# Mutating an antibody against a Rop family protein

The target, a bacterial Rop family plasmid primer RNA-binding protein: METEDTKAKLKKLNAQATGLKMDLHDLAEDLPTGWERIREVAEKTYQAYHDLDALRKQMAEADG

The starting Fv, its heavy (H:) and light (L:) chains each numbered sequentially: VH: EVKLEESGGGLVQPGGSMKLSCAASGFTFSDYRMNWVRQSPEKGLEWVAEIRSKAESYAIYYAESVKERFTILRDDSKSSVYLQMNSLRAEDTGIYYCSRDPYNPDGGGKRLFDVWGAGTTVTVSS VL: DIQMTQSPTSLSASVGETVTITCRTSENIEEMLTWYQQKQGKSPQVLVYNADDLEDGVPSRFSGSGSGTQYSLKINSLQPEDFGTYYCQHLYGTPYTFGGGTKLEIK

Predicted structure:
């Protein structure tokens, strides 16, 4: 129950973070086109990885 | 009902030009990435071009094999995506599909082409 | 570009059998892999996205699995309507390459 919900949340966060990583990558390759979006895409990517890291730490603490 | 309908295919000589259209309905067109994918017996399914959503500043990407010969365009007011094809070659022959990509950076990271049209056939032959 | 190697190229199976189709990638695509079914004369239809998420309306006898560079589509209890061609595609970044396809024929 809790493990299945946590696994589902982890999977969703991983997929979201990966999508944003690739958005950031594609934006960088297309520069100077799209430079106005750098801060927006970078902030979303940061937040996704921050949330992912927080969940992984929470899971490690529950094991301990 | 979400629908995509391609048109504009036909017979064209090598070196010629052709413009494909894809009319969309049943969804908020400007929110979606749109793609062209072609299919031939020799190469199977081959991604051709992508034009991203309004929020993504309509960023455009091409397969290397069509770069500088093909231009993808969209007109959100007509809910349509187009493929202008120039300098056509025999290897460009195939069925051309338009497809919808629901990717949303704020969503759960779904990656798929969830809706496809029935396709329009392009034949490049003497 | 990420190469997508799909195997087998073709296979024949009987109704009721279980079959597995594989897709190997030349680099880690972080589970950004989608399986499509294409029936004769029709456009592709999604079965599984993000490696193991079943699209709404797809029968539960279809399942996806894998990670990194190796992925599989499994069809349990094969039905007559399952014959056709199956494709994998990665969506990890452009170009979004497809596998070469697997033609499934019913014996």

All structures here were predicted, and the binding outcomes were computed from them rather than measured.

## H:G107T + H:K110Y

Once these mutations were in the sequence, predicted affinity was higher. In CDR-H3, H:Lys110 had made no lasting contact, whereas tyrosine packed against target Ala15. H:Thr107 gave up glycine's backbone hydrogen bond to target Gln16. Covering the small, nonpolar alanine may have outweighed that loss. This mutant became the working design.

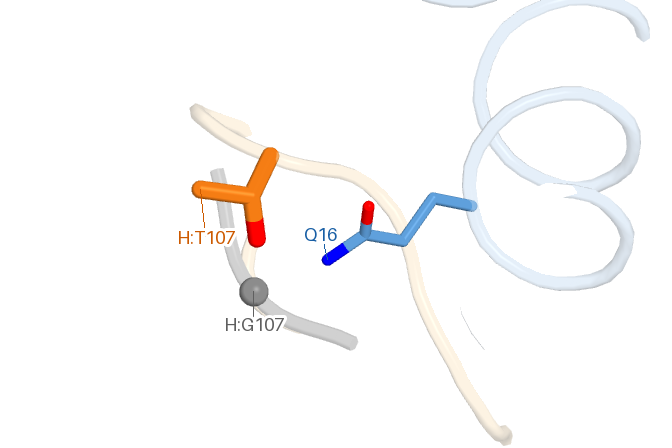
H:G107T beside target Gln16, with the old side chain gray, the new one orange and target residues blue. Throughout, dashed lines are the polar contacts of just the one model drawn; the discussion ignores those that don't recur across predictions.

## H:D106W + H:G108H + L:Y92F

Against the working design, this mutant was at a disadvantage in predicted binding. H:Trp106 replaced a salt bridge to target Lys44 with packing, and H:His108 only grazed the target. In CDR-L3, L:Phe92 still lay against target Thr18 and Met22 but lacked the hydroxyl for tyrosine's hydrogen bond to Lys21. Either lost polar contact could have mattered.

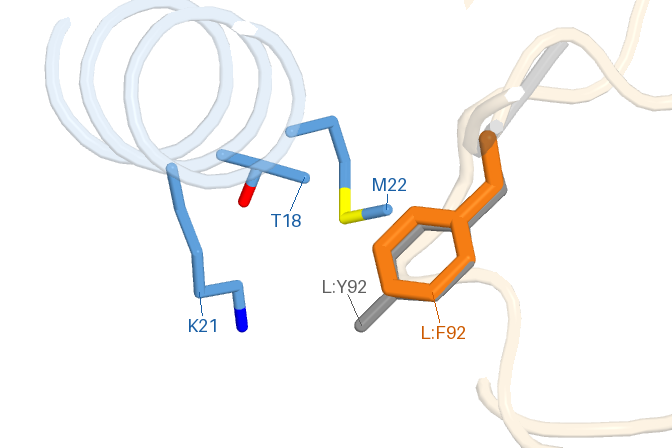
L:Y92F with target Thr18, Lys21 and Met22.

## H:P105A + H:D106Y

The computed consequence for complex formation was a loss. H:Tyr106 hydrogen-bonded to target Glu40 and packed on Lys44, again sacrificing the salt bridge. H:Ala105 stayed as peripheral as proline, though it may have loosened the loop.

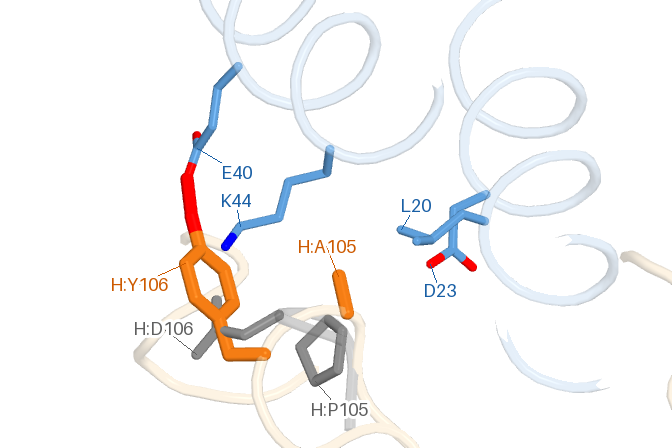
H:P105A + H:D106Y near target Leu20, Asp23, Glu40 and Lys44.

## H:R52Y + H:T107A + L:Y92L

Versus the working design, this mutant was predicted to bind far worse. In CDR-H2, H:Arg52 had formed salt bridges with target Asp23 and Asp26; neutral tyrosine offered a hydrogen bond to Asp23 and packing on Arg37. L:Leu92 held only target Met22, while H:Ala107 remained marginal. Removing a positive charge from an acidic patch probably hurt, as may the lost light-chain ring.

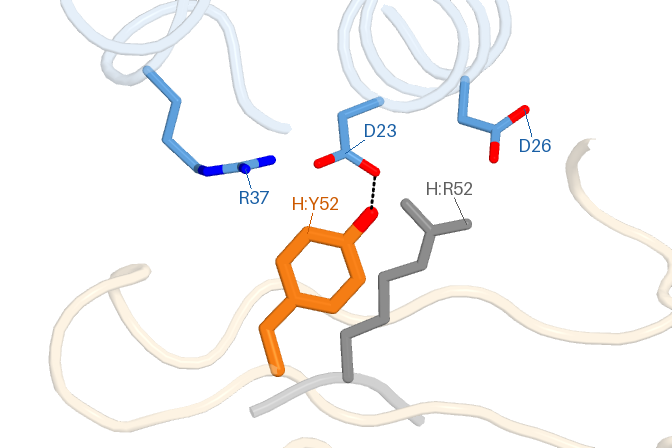
H:R52Y with target Asp23, Asp26 and Arg37.

## H:R33S + H:S57R + H:P105I

Introducing these mutations decreased predicted affinity. H:Ile105 gained hydrophobic packing on target Leu20 and Val41, but H:Ser33 lost the CDR-H1 salt bridge to Asp23. H:Arg57 lay against target Glu36 and Arg37, and H:Arg52 now also sat near that like-charged arginine. The electrostatic costs may have exceeded the packing benefit.

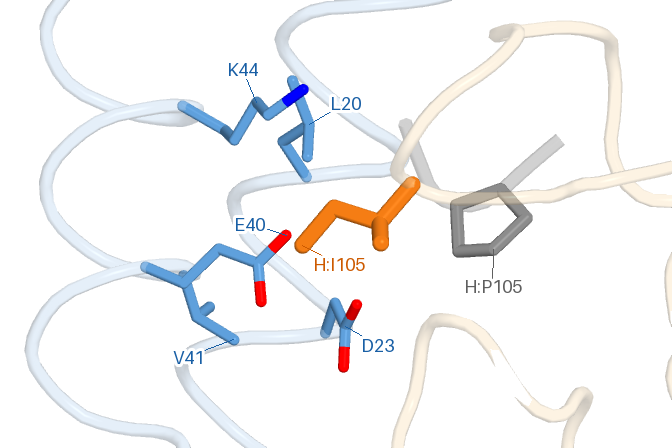
H:P105I among target Leu20, Asp23, Glu40, Val41 and Lys44.

## H:Y103L + L:G93Y

With this pair in place, affinity was expected to be higher. H:Tyr103 had hydrogen-bonded to target Asp23 and the backbone of Gly19 and Leu20; leucine made no persistent contact. However, L:Tyr93 packed on target Met22 and His25, where glycine had scarcely reached Met22. A broad ring suits both side chains, which plausibly explained the gain. Elsewhere, H:Ser57 engaged target Arg37 and Glu40, while H:Asp106 lost its salt bridge, suggesting that link was dispensable. Both mutations were carried forward.

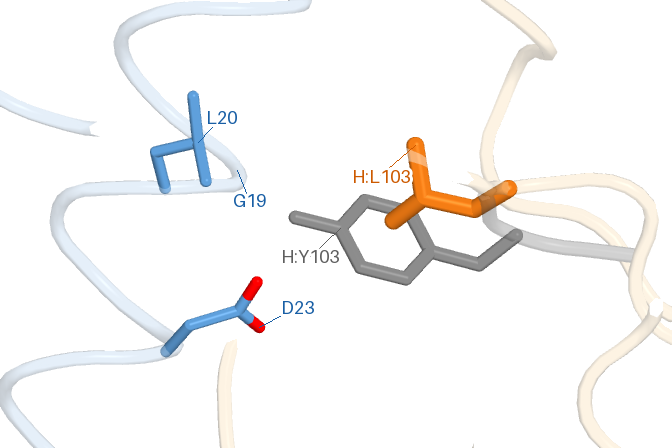
H:Y103L beside target Gly19, Leu20 and Asp23.

## H:Y110W + H:R111N + L:Y92D

In predicted binding, the working design held a large advantage over this mutant. No reliable pose emerged, so the new contacts were unknown. Previously, H:Tyr110 had packed on target Lys12 and Ala15, H:Arg111 had paired with Asp23, and L:Tyr92 had covered Met22. Neutralizing the arginine and placing a charge beside methionine were both plausible costs.

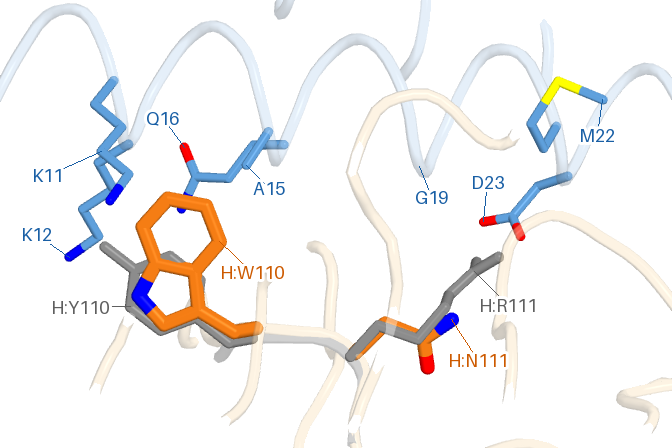
H:Y110W + H:R111N laid onto the working design's pose, near target Lys12, Ala15, Gly19 and Asp23.

## H:L103Y + H:G109T

These mutations made essentially no difference to modelled complex formation, and neither was kept. Restored H:Tyr103 regained its hydrogen bond to target Asp23, while position H:109 stayed out of contact. The tie suggested that L:Tyr93, rather than H:Leu103, had driven the earlier gain.

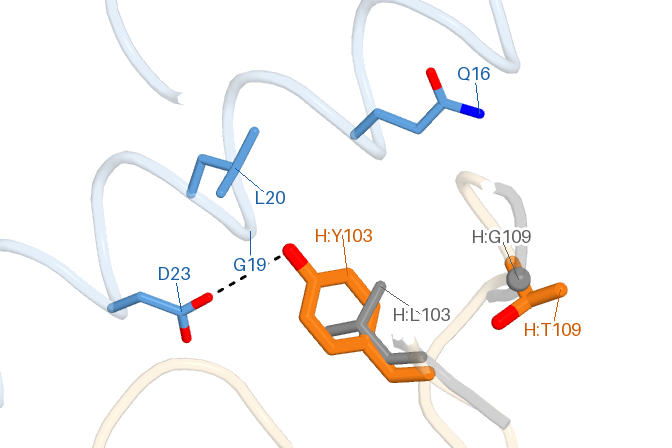
H:L103Y + H:G109T near target Gln16, Gly19, Leu20 and Asp23.

## H:R111N + L:D53E

Compared with the working design, this mutant was expected to bind much more weakly. L:Glu53 preserved the CDR-L2 salt bridge to target Lys11. Short, neutral H:Asn111, however, lost arginine's bonds to target Asp23 and the Gly19 backbone, and H:Arg33 also released Asp23. Leaving that carboxylate with fewer positive partners was the likelier cause.

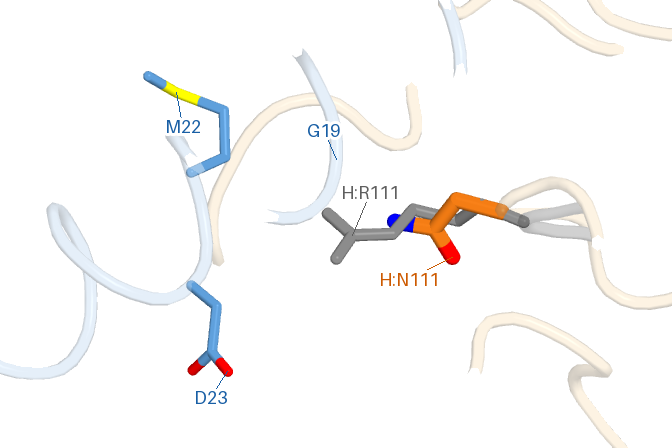
H:R111N with target Gly19, Met22 and Asp23.

## L:D52R + L:Y93Q

Introducing this pair sharply decreased predicted affinity, and the complex could not be modelled with confidence. L:Asp52 had paired with target Lys11, which arginine would be expected to repel. Glutamine removed the ring that had covered target Met22 and His25. Either change could have been responsible.

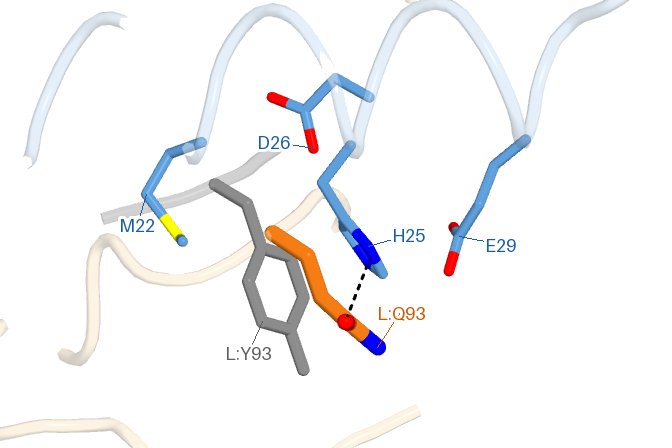
L:Y93Q near target Met22, His25, Asp26 and Glu29.

## H:R52K + H:A55E + H:G108A

Once these mutations were present, computed affinity was higher. H:Lys52 kept the salt bridge to target Asp23 but not Asp26. H:Glu55 and H:Ala108 lost backbone hydrogen bonds to target Lys44 and Gln16, respectively. These local contacts did not explain the gain, although a subtle repositioning might have: H:Glu56 gained a backbone hydrogen bond to target Arg37, and H:Tyr61 switched its hydrogen bond from Arg37 to the Leu27 backbone. H:Arg33 no longer paired with Asp23. This mutant became the working design.

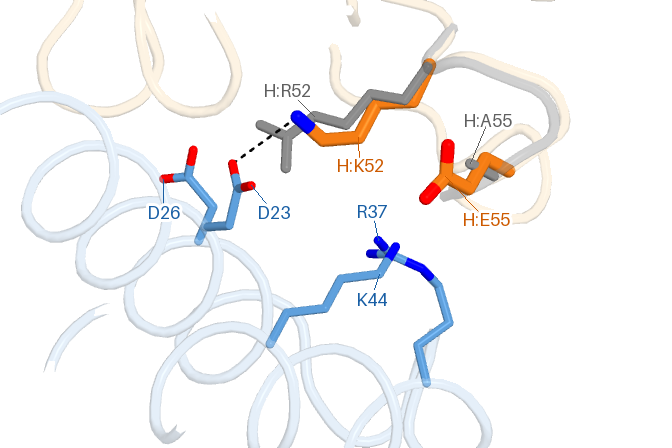
H:R52K + H:A55E with target Asp23, Asp26, Arg37 and Lys44.

## L:Y92T + L:T94I

The predicted binding comparison strongly favored the working design. L:Thr92 retained target Met22 but lost Thr18, and neighboring L:Tyr93 slipped off Met22. L:Ile94 kept its backbone hydrogen bond to target Asp26 but lacked threonine's hydroxyl for the second. Both aromatic packing and polar pairing had thus eroded.

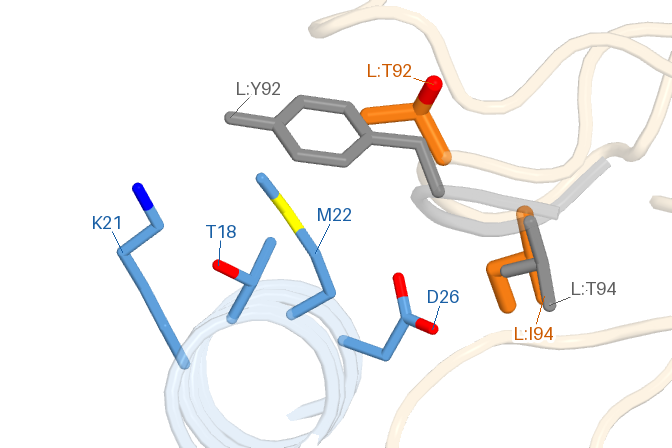
L:Y92T + L:T94I with target Thr18, Lys21, Met22 and Asp26.

## H:R111Q + L:T94R

The modelled effect on complex formation was a large loss. H:Gln111 gave up the salt bridge to target Asp23. L:Arg94 replaced threonine's hydrogen bonds and packing on target Asp26 with a salt bridge, while heavy-chain contacts to Arg37 and Leu27 disappeared. Even new salt bridges from H:Arg33 and H:Lys52 apparently could not compensate.

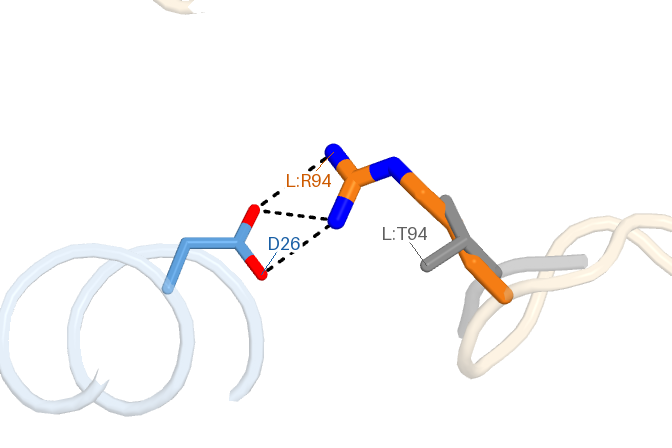
L:T94R beside target Asp26, with the earlier binder laid onto the new pose.

## L:D53S + L:T94N

Versus the working design, this mutant was predicted to bind about equally well, and it was not retained. L:Ser53 exchanged a salt bridge to target Lys11 for a hydrogen bond, with L:Asp52 still supplying a negative charge. L:Asn94 preserved both hydrogen bonds to target Asp26. Small polar substitutes seemed adequate at both sites.

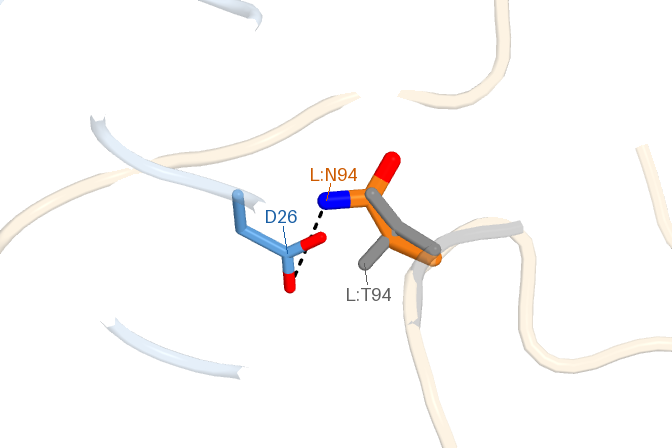
L:T94N beside target Asp26.

## H:Y110F + L:T94Y

Introducing these mutations lowered computed affinity. H:Phe110 packed on target Ala15, which tyrosine had by then only brushed. L:Tyr94 kept the backbone hydrogen bond to target Asp26 but lost the side-chain one, and L:Tyr92 left Thr18. Despite new bonds to Asp26 from H:Arg111 and L:Tyr96, a bulky residue at L:94 seemed a poor fit.

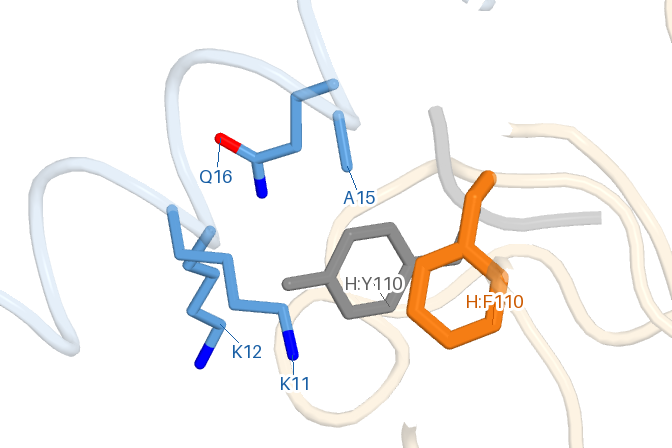
H:Y110F near target Lys11, Lys12, Ala15 and Gln16.

## H:R111H + L:Y93F

With these mutations in the sequence, predicted affinity was lower. L:Phe93 reproduced tyrosine's packing on target Met22 and His25. H:His111, shorter than arginine and usually neutral, lost the salt bridge to target Asp23. That was the more probable cost, even though H:Arg33 regained its own bridge.

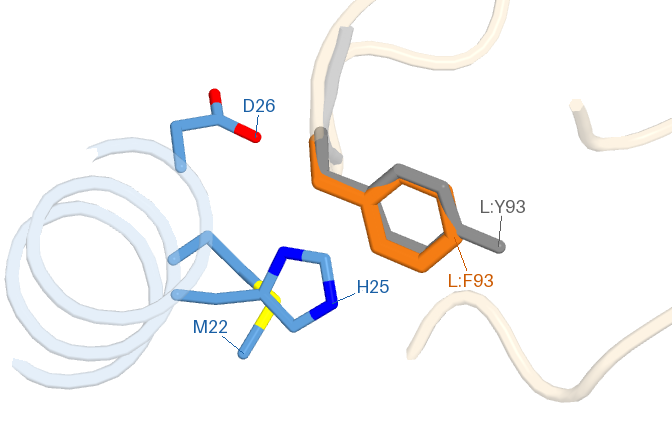
L:Y93F with target Met22, His25 and Asp26.

## The final design

The best design overall combined H:R52K + H:A55E + H:Y103L + H:G107T + H:G108A + H:K110Y + L:G93Y. It had a confidently modelled interface and was predicted to bind far better than the start.

Its sequence: VH: EVKLEESGGGLVQPGGSMKLSCAASGFTFSDYRMNWVRQSPEKGLEWVAEIKSKEESYAIYYAESVKERFTILRDDSKSSVYLQMNSLRAEDTGIYYCSRDPLNPDTAGYRLFDVWGAGTTVTVSS VL: DIQMTQSPTSLSASVGETVTITCRTSENIEEMLTWYQQKQGKSPQVLVYNADDLEDGVPSRFSGSGSGTQYSLKINSLQPEDFGTYYCQHLYYTPYTFGGGTKLEIK

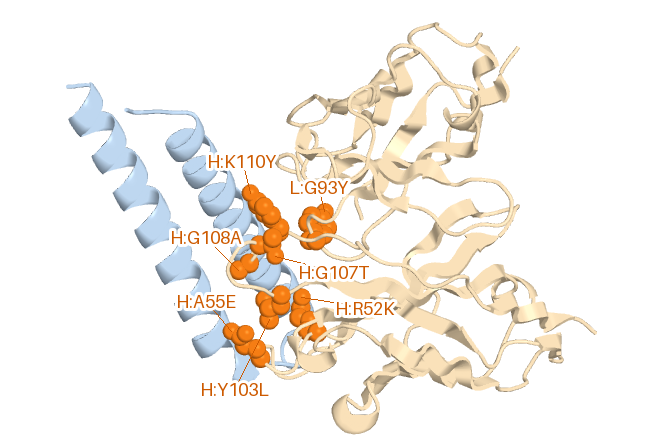
The final complex, with the target pale blue, the binder pale orange and side chains differing from the start as orange spheres.

## What this target wanted from a binder

The predictions favored positive charge facing target Asp23, supplied by H:Arg111 and H:Lys52. Every mutant replacing H:Arg111 fared worse, although each carried other mutations too. Target Lys11 and Lys21 were met by acidic L:Asp52 and L:Glu30, while L:Asp53 appeared more replaceable.

The models also favored aromatic rings at L:92 and L:93, covering target Thr18, Met22 and His25, with tyrosine the best-supported choice. Target Asp26 suited a small hydrogen-bonding side chain at L:94, either threonine or asparagine. Framework H:Tyr61 packed on target Asp26 and Asp30, and CDR-H2 rested against Arg37.

The changes to avoid, by these predictions, were neutralizing H:52 or H:111, reversing the charge at L:52, removing the CDR-L3 rings, and placing bulky or nonpolar side chains at L:94. Extra packing near target Lys44 did not rescue mutants that gave up salt bridges.